The target is an integron cassette protein from Oxalobacteraceae.

Target sequence: MKNEIRVARAEITSIDSQGFWLRCHREELYLPFAMYPWFEDATVAQLCRVECFGDTCLYWPGLDLELSVESIRLSMSAPQRNPPNLS

Starting nanobody, numbered sequentially along its chain: EVQLVESGGGVVQPGGSLRLSCAASGFTFSNANLYWYRQAAGIERELIASISTGGYTAYVDSVKGRFTISRDNSENTMYLQMNSLRAEDTGLYYCTAIDQRRYGTSGRDYIYWGQGTLVTVSS

This is the structural model for those sequences.
Amino acid sequence: MKNEIRVARAEITSIDSQGFWLRCHREELYLPFAMYPWFEDATVAQLCRVECFGDTCLYWPGLDLELSVESIRLSMSAPQRNPPNLS
Amino acid sequence: EVQLVESGGGVVQPGGSLRLSCAASGFTFSNANLYWYRQAAGIERELIASISTGGYTAYVDSVKGRFTISRDNSENTMYLQMNSLRAEDTGLYYCTAIDQRRYGTSGRDYIYWGQGTLVTVSS
Repeated sequence: MKNEIRVARAEITSIDSQGFWLRCHREELYLPFAMYPWFEDATVAQLCRVECFGDTCLYWPGLDLELSVESIRLSMSAPQRNPPNLS
Repeated sequence: EVQLVESGGGVVQPGGSLRLSCAASGFTFSNANLYWYRQAAGIERELIASISTGGYTAYVDSVKGRFTISRDNSENTMYLQMNSLRAEDTGLYYCTAIDQRRYGTSGRDYIYWGQGTLVTVSS
């Protein structure tokens, strides 16, 4: 990644039996457990330790899992904008 | 190399049916969550249906009861059965795969797009 990438802690905003919401900077993202089986057996500590790399990647160090933010946007059924920078 | 190739689009009258196919190659199909999107002229593309690696399906309200997504992992092919078609269903239909990979203890996803197949519903 380029050295201009902001790294920040993401915030888990809610968790239920179906999935969880997180906030990366100002963006709310939803991850259903049915589409992301990596999280079904994760501890709360592992799930809540998540880092944003700019607005492109999320990393869970306790799970050694990297997901693209674009993939999460694409899988959400909520209204979404056409991404302005696909690469 | 990875390919997603859609087929089955065409011109159909309102109330008609079409079956779209998405043939995949170059990745482990059974590890991917799969999606159909559509894009009408002047509108952002929208997710219309999804099917998980385990076969769990979801639909937007506008297509529920009319469209059925399915997958055949032995043929590396996803389908969209479209019944009771309406004029507002006209658009370019895209197949998308999110390939969920493990590398030892690491995990990562990859996004693949097809080129799209055109569906026109007109009288």

All structures and binding outcomes here are computed predictions, and none is a measurement.

## Trial 1: Arg108Asn

Carrying Arg108Asn, the nanobody is predicted to bind more weakly than the starting design. Arg108 sits in the binder's CDR3 loop and only grazes the target's Trp38, Leu65 and Glu66. With asparagine, no reliable binding arrangement emerges. Such light contacts explain little, although a positive charge near the acidic Glu66 may be useful. We keep the arginine.

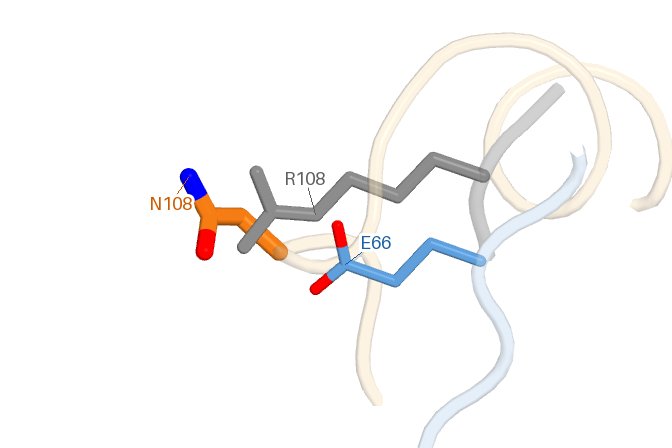
Arg108Asn is laid onto the earlier design's pose beside target Glu66, with the old side chain gray, the new one orange and the target blue. The close-ups each come from a single predicted structure, whose polar contacts are dashed; the text counts only contacts that most of the models share.

## Trial 2: Ile111Glu

If Ile111Glu is tested, we expect it to come out behind the best design so far. Ile111, also in CDR3, rests against Glu70, Ser71 and Leu74 on a target helix. The glutamate variant cannot be placed with confidence. Plausibly it gives up a hydrophobic contact with Leu74 while bringing a negative charge close to Glu70.

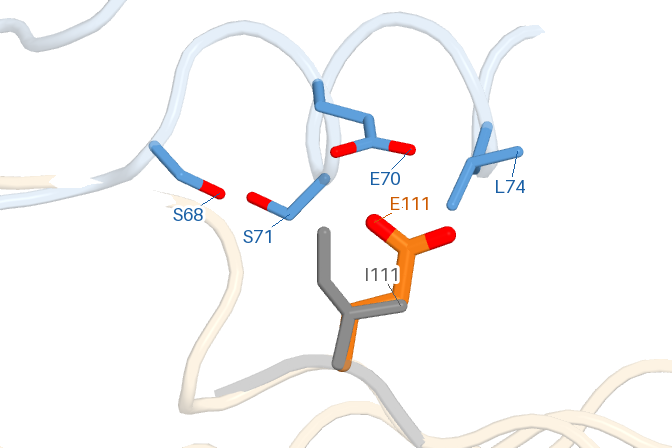
Ile111Glu is overlaid on the earlier pose, with target Ser68, Glu70, Ser71 and Leu74.

## Trial 3: Ile111Arg

For Ile111Arg, the predicted call is weakened binding. Arginine could in principle pair with target Glu70, yet isoleucine's fit against the helix gives way to an uncertain pose. Since both charges lose, repulsion alone is an unlikely explanation, and the position seems to prefer a nonpolar side chain.

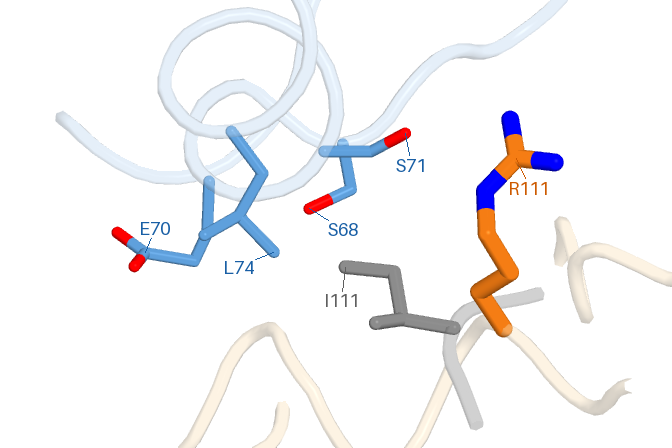
Here we see Ile111Arg with target Ser68, Glu70, Ser71 and Leu74.

## Trial 4: Gly107Ile

Gly107Ile, when placed in the best design so far, leaves predicted binding about where it was. This CDR3 glycine makes backbone-to-backbone hydrogen bonds with Asp64 and Glu66 on a target strand. Isoleucine keeps them and adds packing against target Trp38 and Leu65, while binder Arg108 settles against Glu66. The added contacts bring no clear benefit, so we continue with glycine.

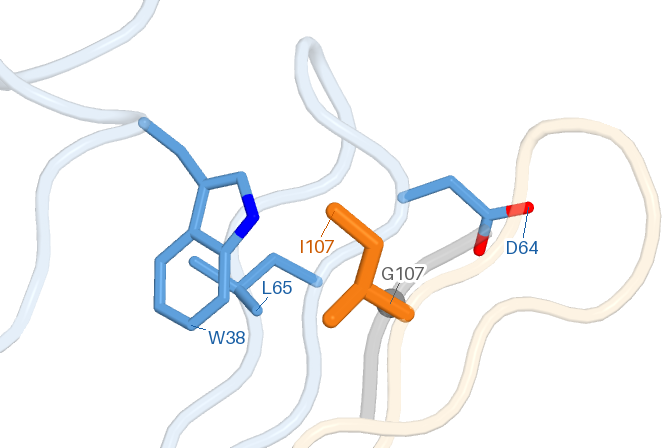
Gly107Ile appears beside target Trp38, Asp64 and Leu65.

## Trial 5: Arg102Val

For the Arg102Val variant, the predicted strength of binding shrinks. Arg102, in CDR3, only brushes target Trp38 and Leu63. A small hydrophobic residue might seem a natural match for those neighbours, but with valine the binder has no well-defined placement. The contacts do not tell us why.

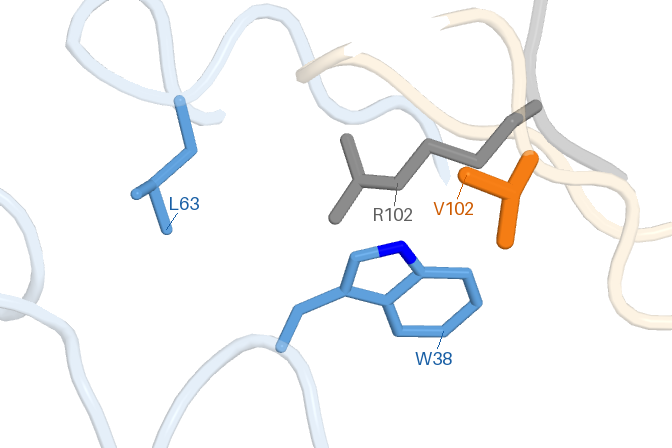
Arg102Val is shown with target Trp38 and Leu63.

## Trial 6: Arg102Glu

With Arg102Glu, the complex is expected to form less readily. The arginine's faint contact with target Trp38 and Leu63 again gives way to an unreliable pose. Both replacements here shorten the side chain and remove its positive charge, so reach or charge may matter, perhaps because this face of the target carries acidic residues. Arg102 stays.

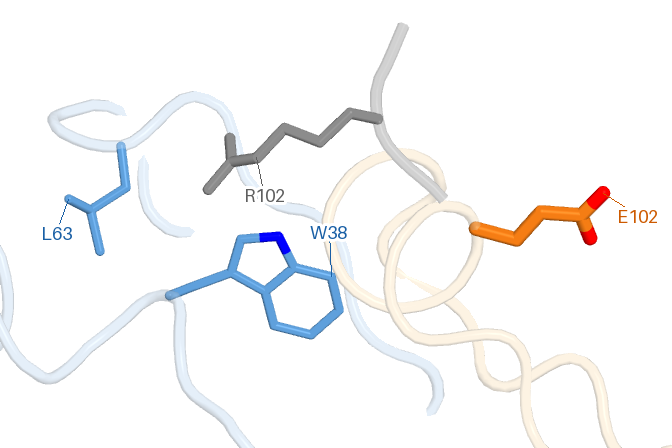
Arg102Glu is superimposed on the earlier pose, near target Trp38 and Leu63.

## Trial 7: Ile111Tyr

Carrying Ile111Tyr, the nanobody is modelled as a weaker binder than the best design so far. Where isoleucine lies against target Glu70, Ser71 and Leu74, tyrosine yields no trustworthy arrangement. An uncharged aromatic residue now joins both charged ones in falling behind, which suggests that this spot needs something compact as well as hydrophobic.

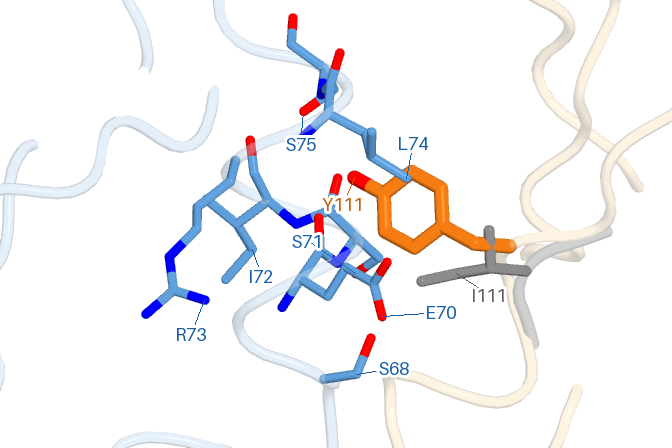
Ile111Tyr is laid onto the earlier pose, among target residues including Glu70, Ser71, Arg73 and Leu74.

## Trial 8: Ile98Tyr

If Ile98Tyr is tested, the prediction is that it trails the best design so far. Ile98, near the start of CDR3, leans on Ser71 of the target helix. With tyrosine, the binder's position becomes uncertain. The ring may be too large for the space, though we have no dependable structure to confirm that. The starting design still leads.

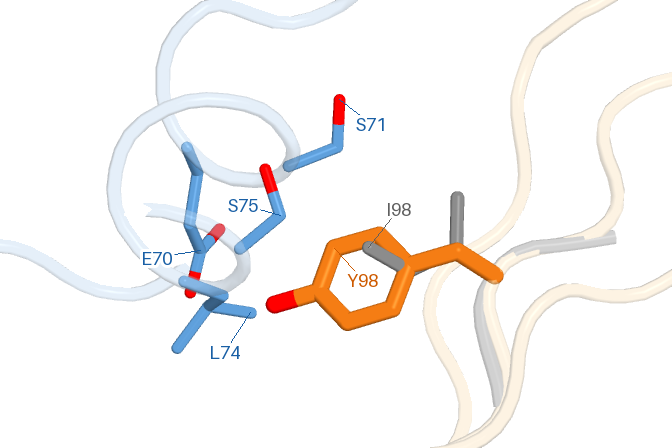
Ile98Tyr is overlaid on the earlier pose, with target Glu70, Ser71, Leu74 and Ser75.

## Trial 9: Gln100Phe

For Gln100Phe, the computed call is improved binding. In CDR3, Gln100 hydrogen-bonds to the backbone of target Met35 and touches target Trp38. Phenylalanine gives up that bond and nestles against the target's Trp38, Leu65 and Leu67. Elsewhere, binder Tyr35 gains a hydrogen bond to target Ser75.

Covering this hydrophobic patch is probably worth more than the lost bond, since a polar group can make similar bonds with water when unbound. We carry Phe100 forward.

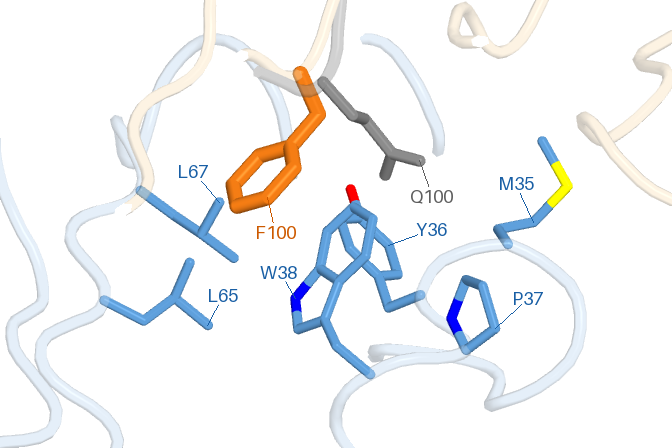
Gln100Phe is surrounded by target Met35, Tyr36, Pro37, Trp38, Leu65 and Leu67.

## Trial 10: Phe100Asp

Phe100Asp, when placed in the best design so far, shifts predicted binding sharply for the worse. The ring that covers target Trp38, Leu65 and Leu67 is gone, and no convincing pose remains. Aspartate is short, charged and costly to strip of water, so the result supports our reading that this patch rewards a large nonpolar partner. We keep Phe100.

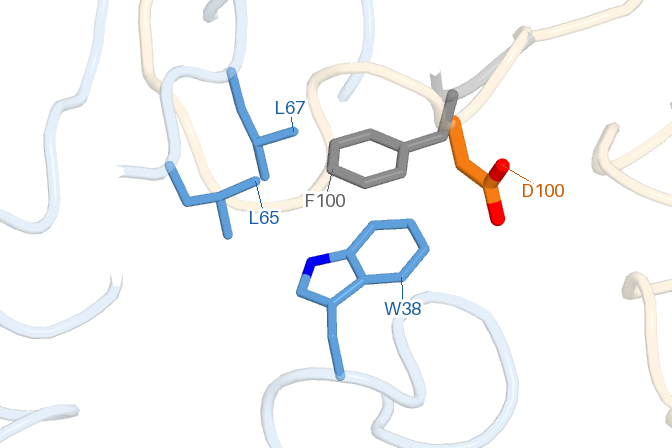
Phe100Asp is superimposed on the earlier pose, facing target Trp38, Leu65 and Leu67.

## Trial 11: Gly107Ile

For the Gly107Ile variant, now made alongside Phe100, the predicted strength of binding grows. As before, isoleucine preserves glycine's backbone bonds to target Asp64 and Glu66 and adds contact with target Trp38 and Leu65. Binder Phe100 trades target Leu65 for Tyr36, binder Ser106 gains a backbone hydrogen bond to Asp64, and binder Leu47 loses touch with target Ser77.

The same replacement is neutral in trial 4, and the two backgrounds differ only at position 100. Perhaps isoleucine and phenylalanine together enclose Trp38 in a way that isoleucine and glutamine cannot. The value of a replacement can depend on its neighbours, and this time Ile107 goes forward.

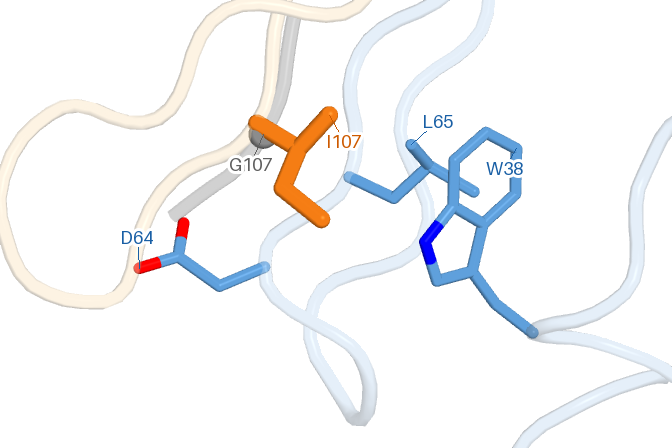
Gly107Ile is shown against target Trp38, Asp64 and Leu65.

## Trial 12: Thr105Ser

With Thr105Ser, the complex is predicted to form about as readily. Both residues offer a hydroxyl at this CDR3 position, and both hydrogen-bond to target Asp64. Neighbouring binder Ser106 loses its backbone bond to Asp64 at no evident cost. Threonine's extra methyl group seems to matter little, and with nothing gained we retain Thr105.

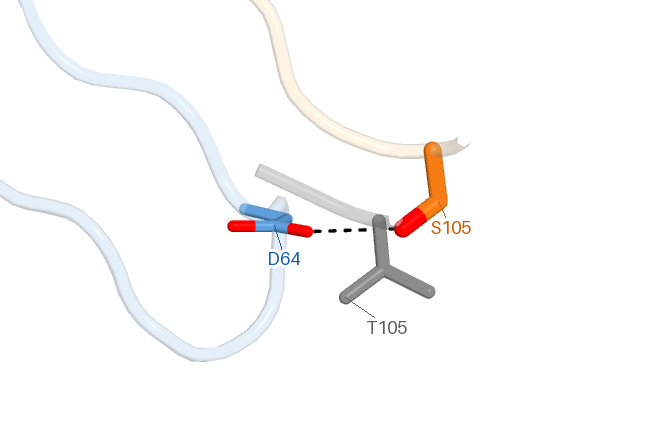
Thr105Ser appears next to target Asp64.

## Trial 13: Ile98His

Carrying Ile98His, the nanobody is predicted to be a far weaker binder than the best design so far. Histidine keeps isoleucine's contact with target Ser71, adds a hydrogen bond to it and reaches target Tyr36. Binder Leu47 also regains target Ser77.

These richer contacts do not explain the loss. One possibility is that fitting a polar ring into a space suited to isoleucine costs more than the new bond repays. Ile98 remains.

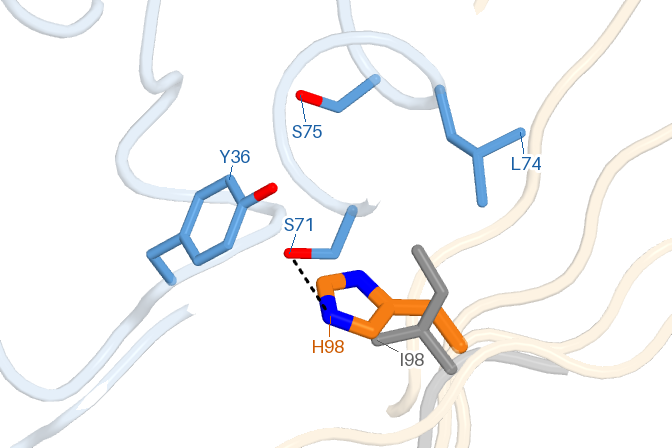
Ile98His is drawn with target Tyr36, Ser71, Leu74 and Ser75.

## Trial 14: Tyr56Met

If Tyr56Met is tested, we expect it to come out roughly level with the best design so far. Tyr56, in CDR2, rests on Ala34 in a target loop, and methionine does the same. That small nonpolar contact apparently accepts either a ring or a flexible chain. We stay with tyrosine.

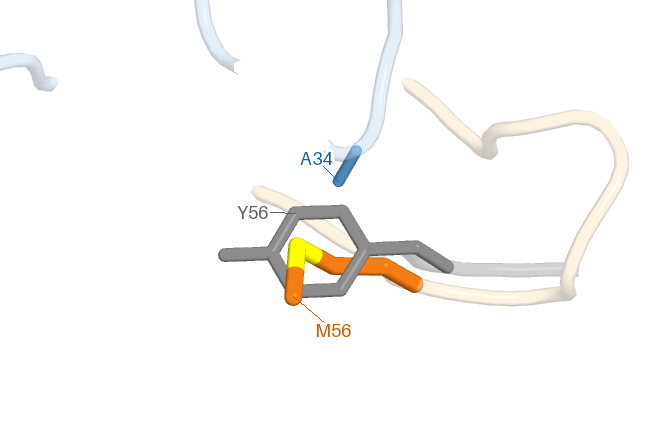
Tyr56Met is shown beside target Ala34.

## Trial 15: Asn33Trp

For Asn33Trp, the predicted call is greatly weakened binding. Asn33, in CDR1, lies against target Met35 and hydrogen-bonds to its backbone. Tryptophan touches target Ala34 and Met35 but loses that bond, and the binder shifts. In CDR2, Ser52 comes away from Met35 and Tyr56 from Ala34.

The bulky ring probably pushes the binder's neighbouring residues off this target loop, although we cannot separate that effect from the missing bond. We keep Asn33.

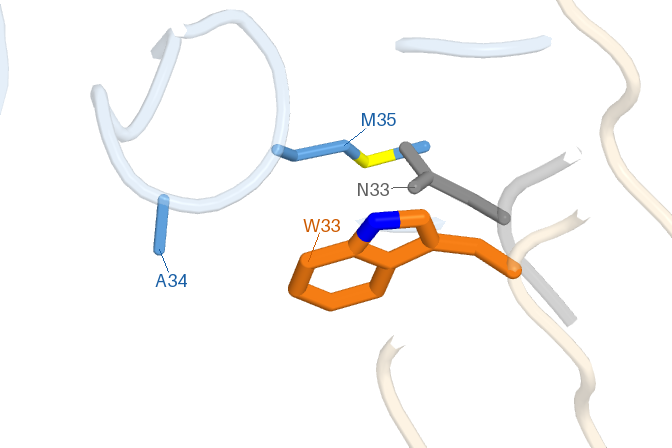
Here we see Asn33Trp with target Ala34 and Met35.

## Trial 16: Ile98Leu

Ile98Leu, when placed in the best design so far, shifts modelled binding unfavorably. Leucine touches target Ser71 just as isoleucine does. Binder Ser106 loses its backbone bond to target Asp64, but that same loss is harmless with Thr105Ser, so it is a poor explanation. Leucine and isoleucine share a size and differ in where they branch, which hints that exact shape matters here.

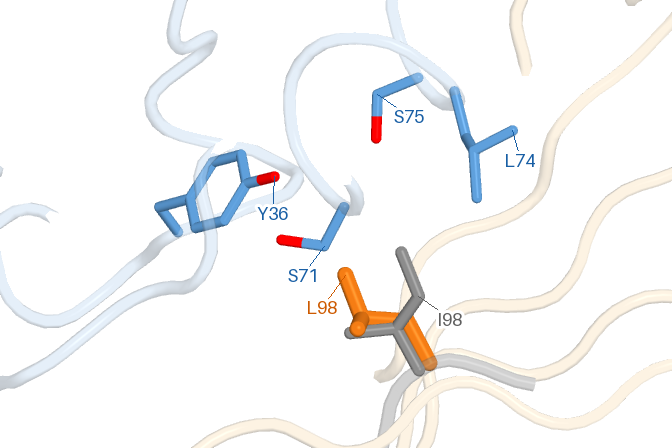
Ile98Leu appears among target Tyr36, Ser71, Leu74 and Ser75.

## Trial 17: Ile98Asp

For the Ile98Asp variant, the computed strength of binding falls. Isoleucine's packing against target Ser71 dwindles to a glancing contact with that residue and target Tyr36. Aspartate probably fills the space poorly, and its charge may add a penalty. With tyrosine, histidine and leucine also behind, the simplest inference is that this position favors isoleucine's particular nonpolar shape.

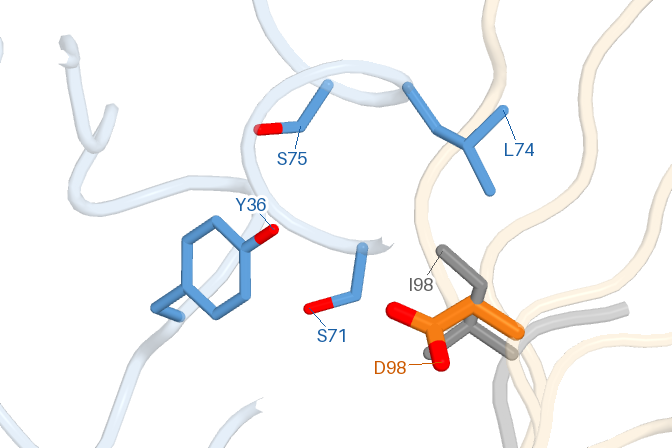
Ile98Asp is shown with target Tyr36, Ser71, Leu74 and Ser75.

## Trial 18: Asp109Ser

With Asp109Ser, the complex is predicted to form less readily. Asp109, in CDR3, sits against target Leu67 and Ser68 and hydrogen-bonds to the backbone of Ser68 and to target Ser71. Serine keeps the Leu67 contact and the bond to Ser68, but loses the packing against Ser68 and the bond to Ser71.

A new backbone bond with target Glu66, and contact between binder Leu47 and target Ser77, do not make up the difference. Aspartate's forked carboxylate likely bridges the target's strand and helix better than a hydroxyl can, and Asp109 stays.

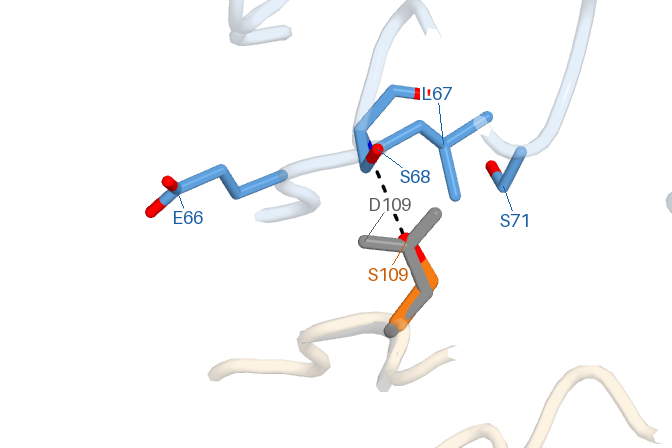
Asp109Ser is drawn beside target Glu66, Leu67, Ser68 and Ser71.

## Trial 19: Tyr35Leu

Carrying Tyr35Leu, the nanobody is predicted to be a stronger binder than the best design so far. Binder Tyr35, in CDR1, lies against target Met35 and Ser75. Leucine instead meets target Leu74, which the binder's Tyr37, Ile111 and Trp113 also contact. The smaller aliphatic side chain plausibly rounds out a hydrophobic cluster around Leu74. We carry Leu35 forward.

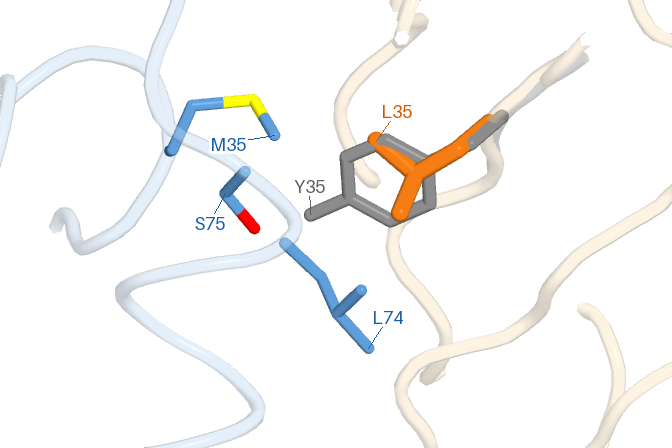
Tyr35Leu appears with target Met35, Leu74 and Ser75.

## The best design and what this target favors

The best design overall combines Tyr35Leu, Gln100Phe and Gly107Ile. Its predicted binding ranks far above that of the starting design, and its interface is modelled with confidence.

Its sequence is: EVQLVESGGGVVQPGGSLRLSCAASGFTFSNANLLWYRQAAGIERELIASISTGGYTAYVDSVKGRFTISRDNSENTMYLQMNSLRAEDTGLYYCTAIDFRRYGTSIRDYIYWGQGTLVTVSS

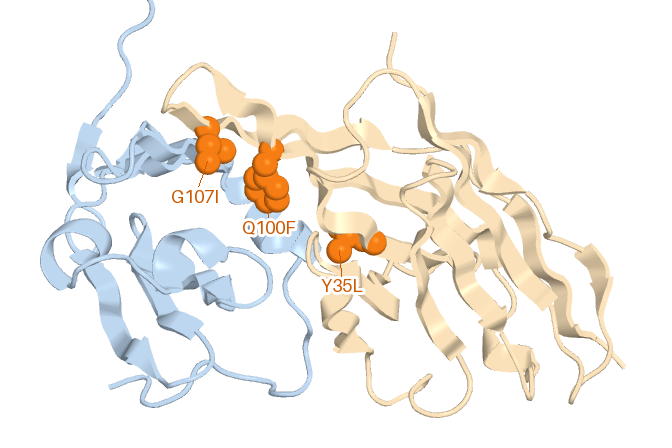
The whole final complex is shown with the target pale blue, the binder pale orange and the side chains that differ from the start as orange spheres.

The predictions favor a binder that covers two hydrophobic areas. At the target's Tyr36, Trp38, Leu65 and Leu67, they favor an aromatic ring at binder position 100 and, once that is present, isoleucine at 107. Around target Leu74, they favor compact aliphatic residues at binder positions 35 and 111. The framework's Tyr37 and Trp113 join that cluster, though no trial varies them.

Polar anchors border these areas. Binder Asn33 holds the backbone of target Met35, binder Asp109 links target Ser68 and Ser71, and the backbone of binder residue 107 pairs with the target strand. The predictions also prefer the binder's Ile98, Arg102 and Arg108 to every alternative tried, for reasons the contacts only partly reveal. There is some freedom at binder position 56, which accepts methionine, and at 105, which accepts serine.

On the binder, the predictions advise against aspartate at 100, a charge or a bulky ring at 111, tryptophan at 33, serine at 109 and even a conservative change at 98. What they favor for this target is closely fitting nonpolar side chains on its hydrophobic patches, with the polar anchors beside them left intact.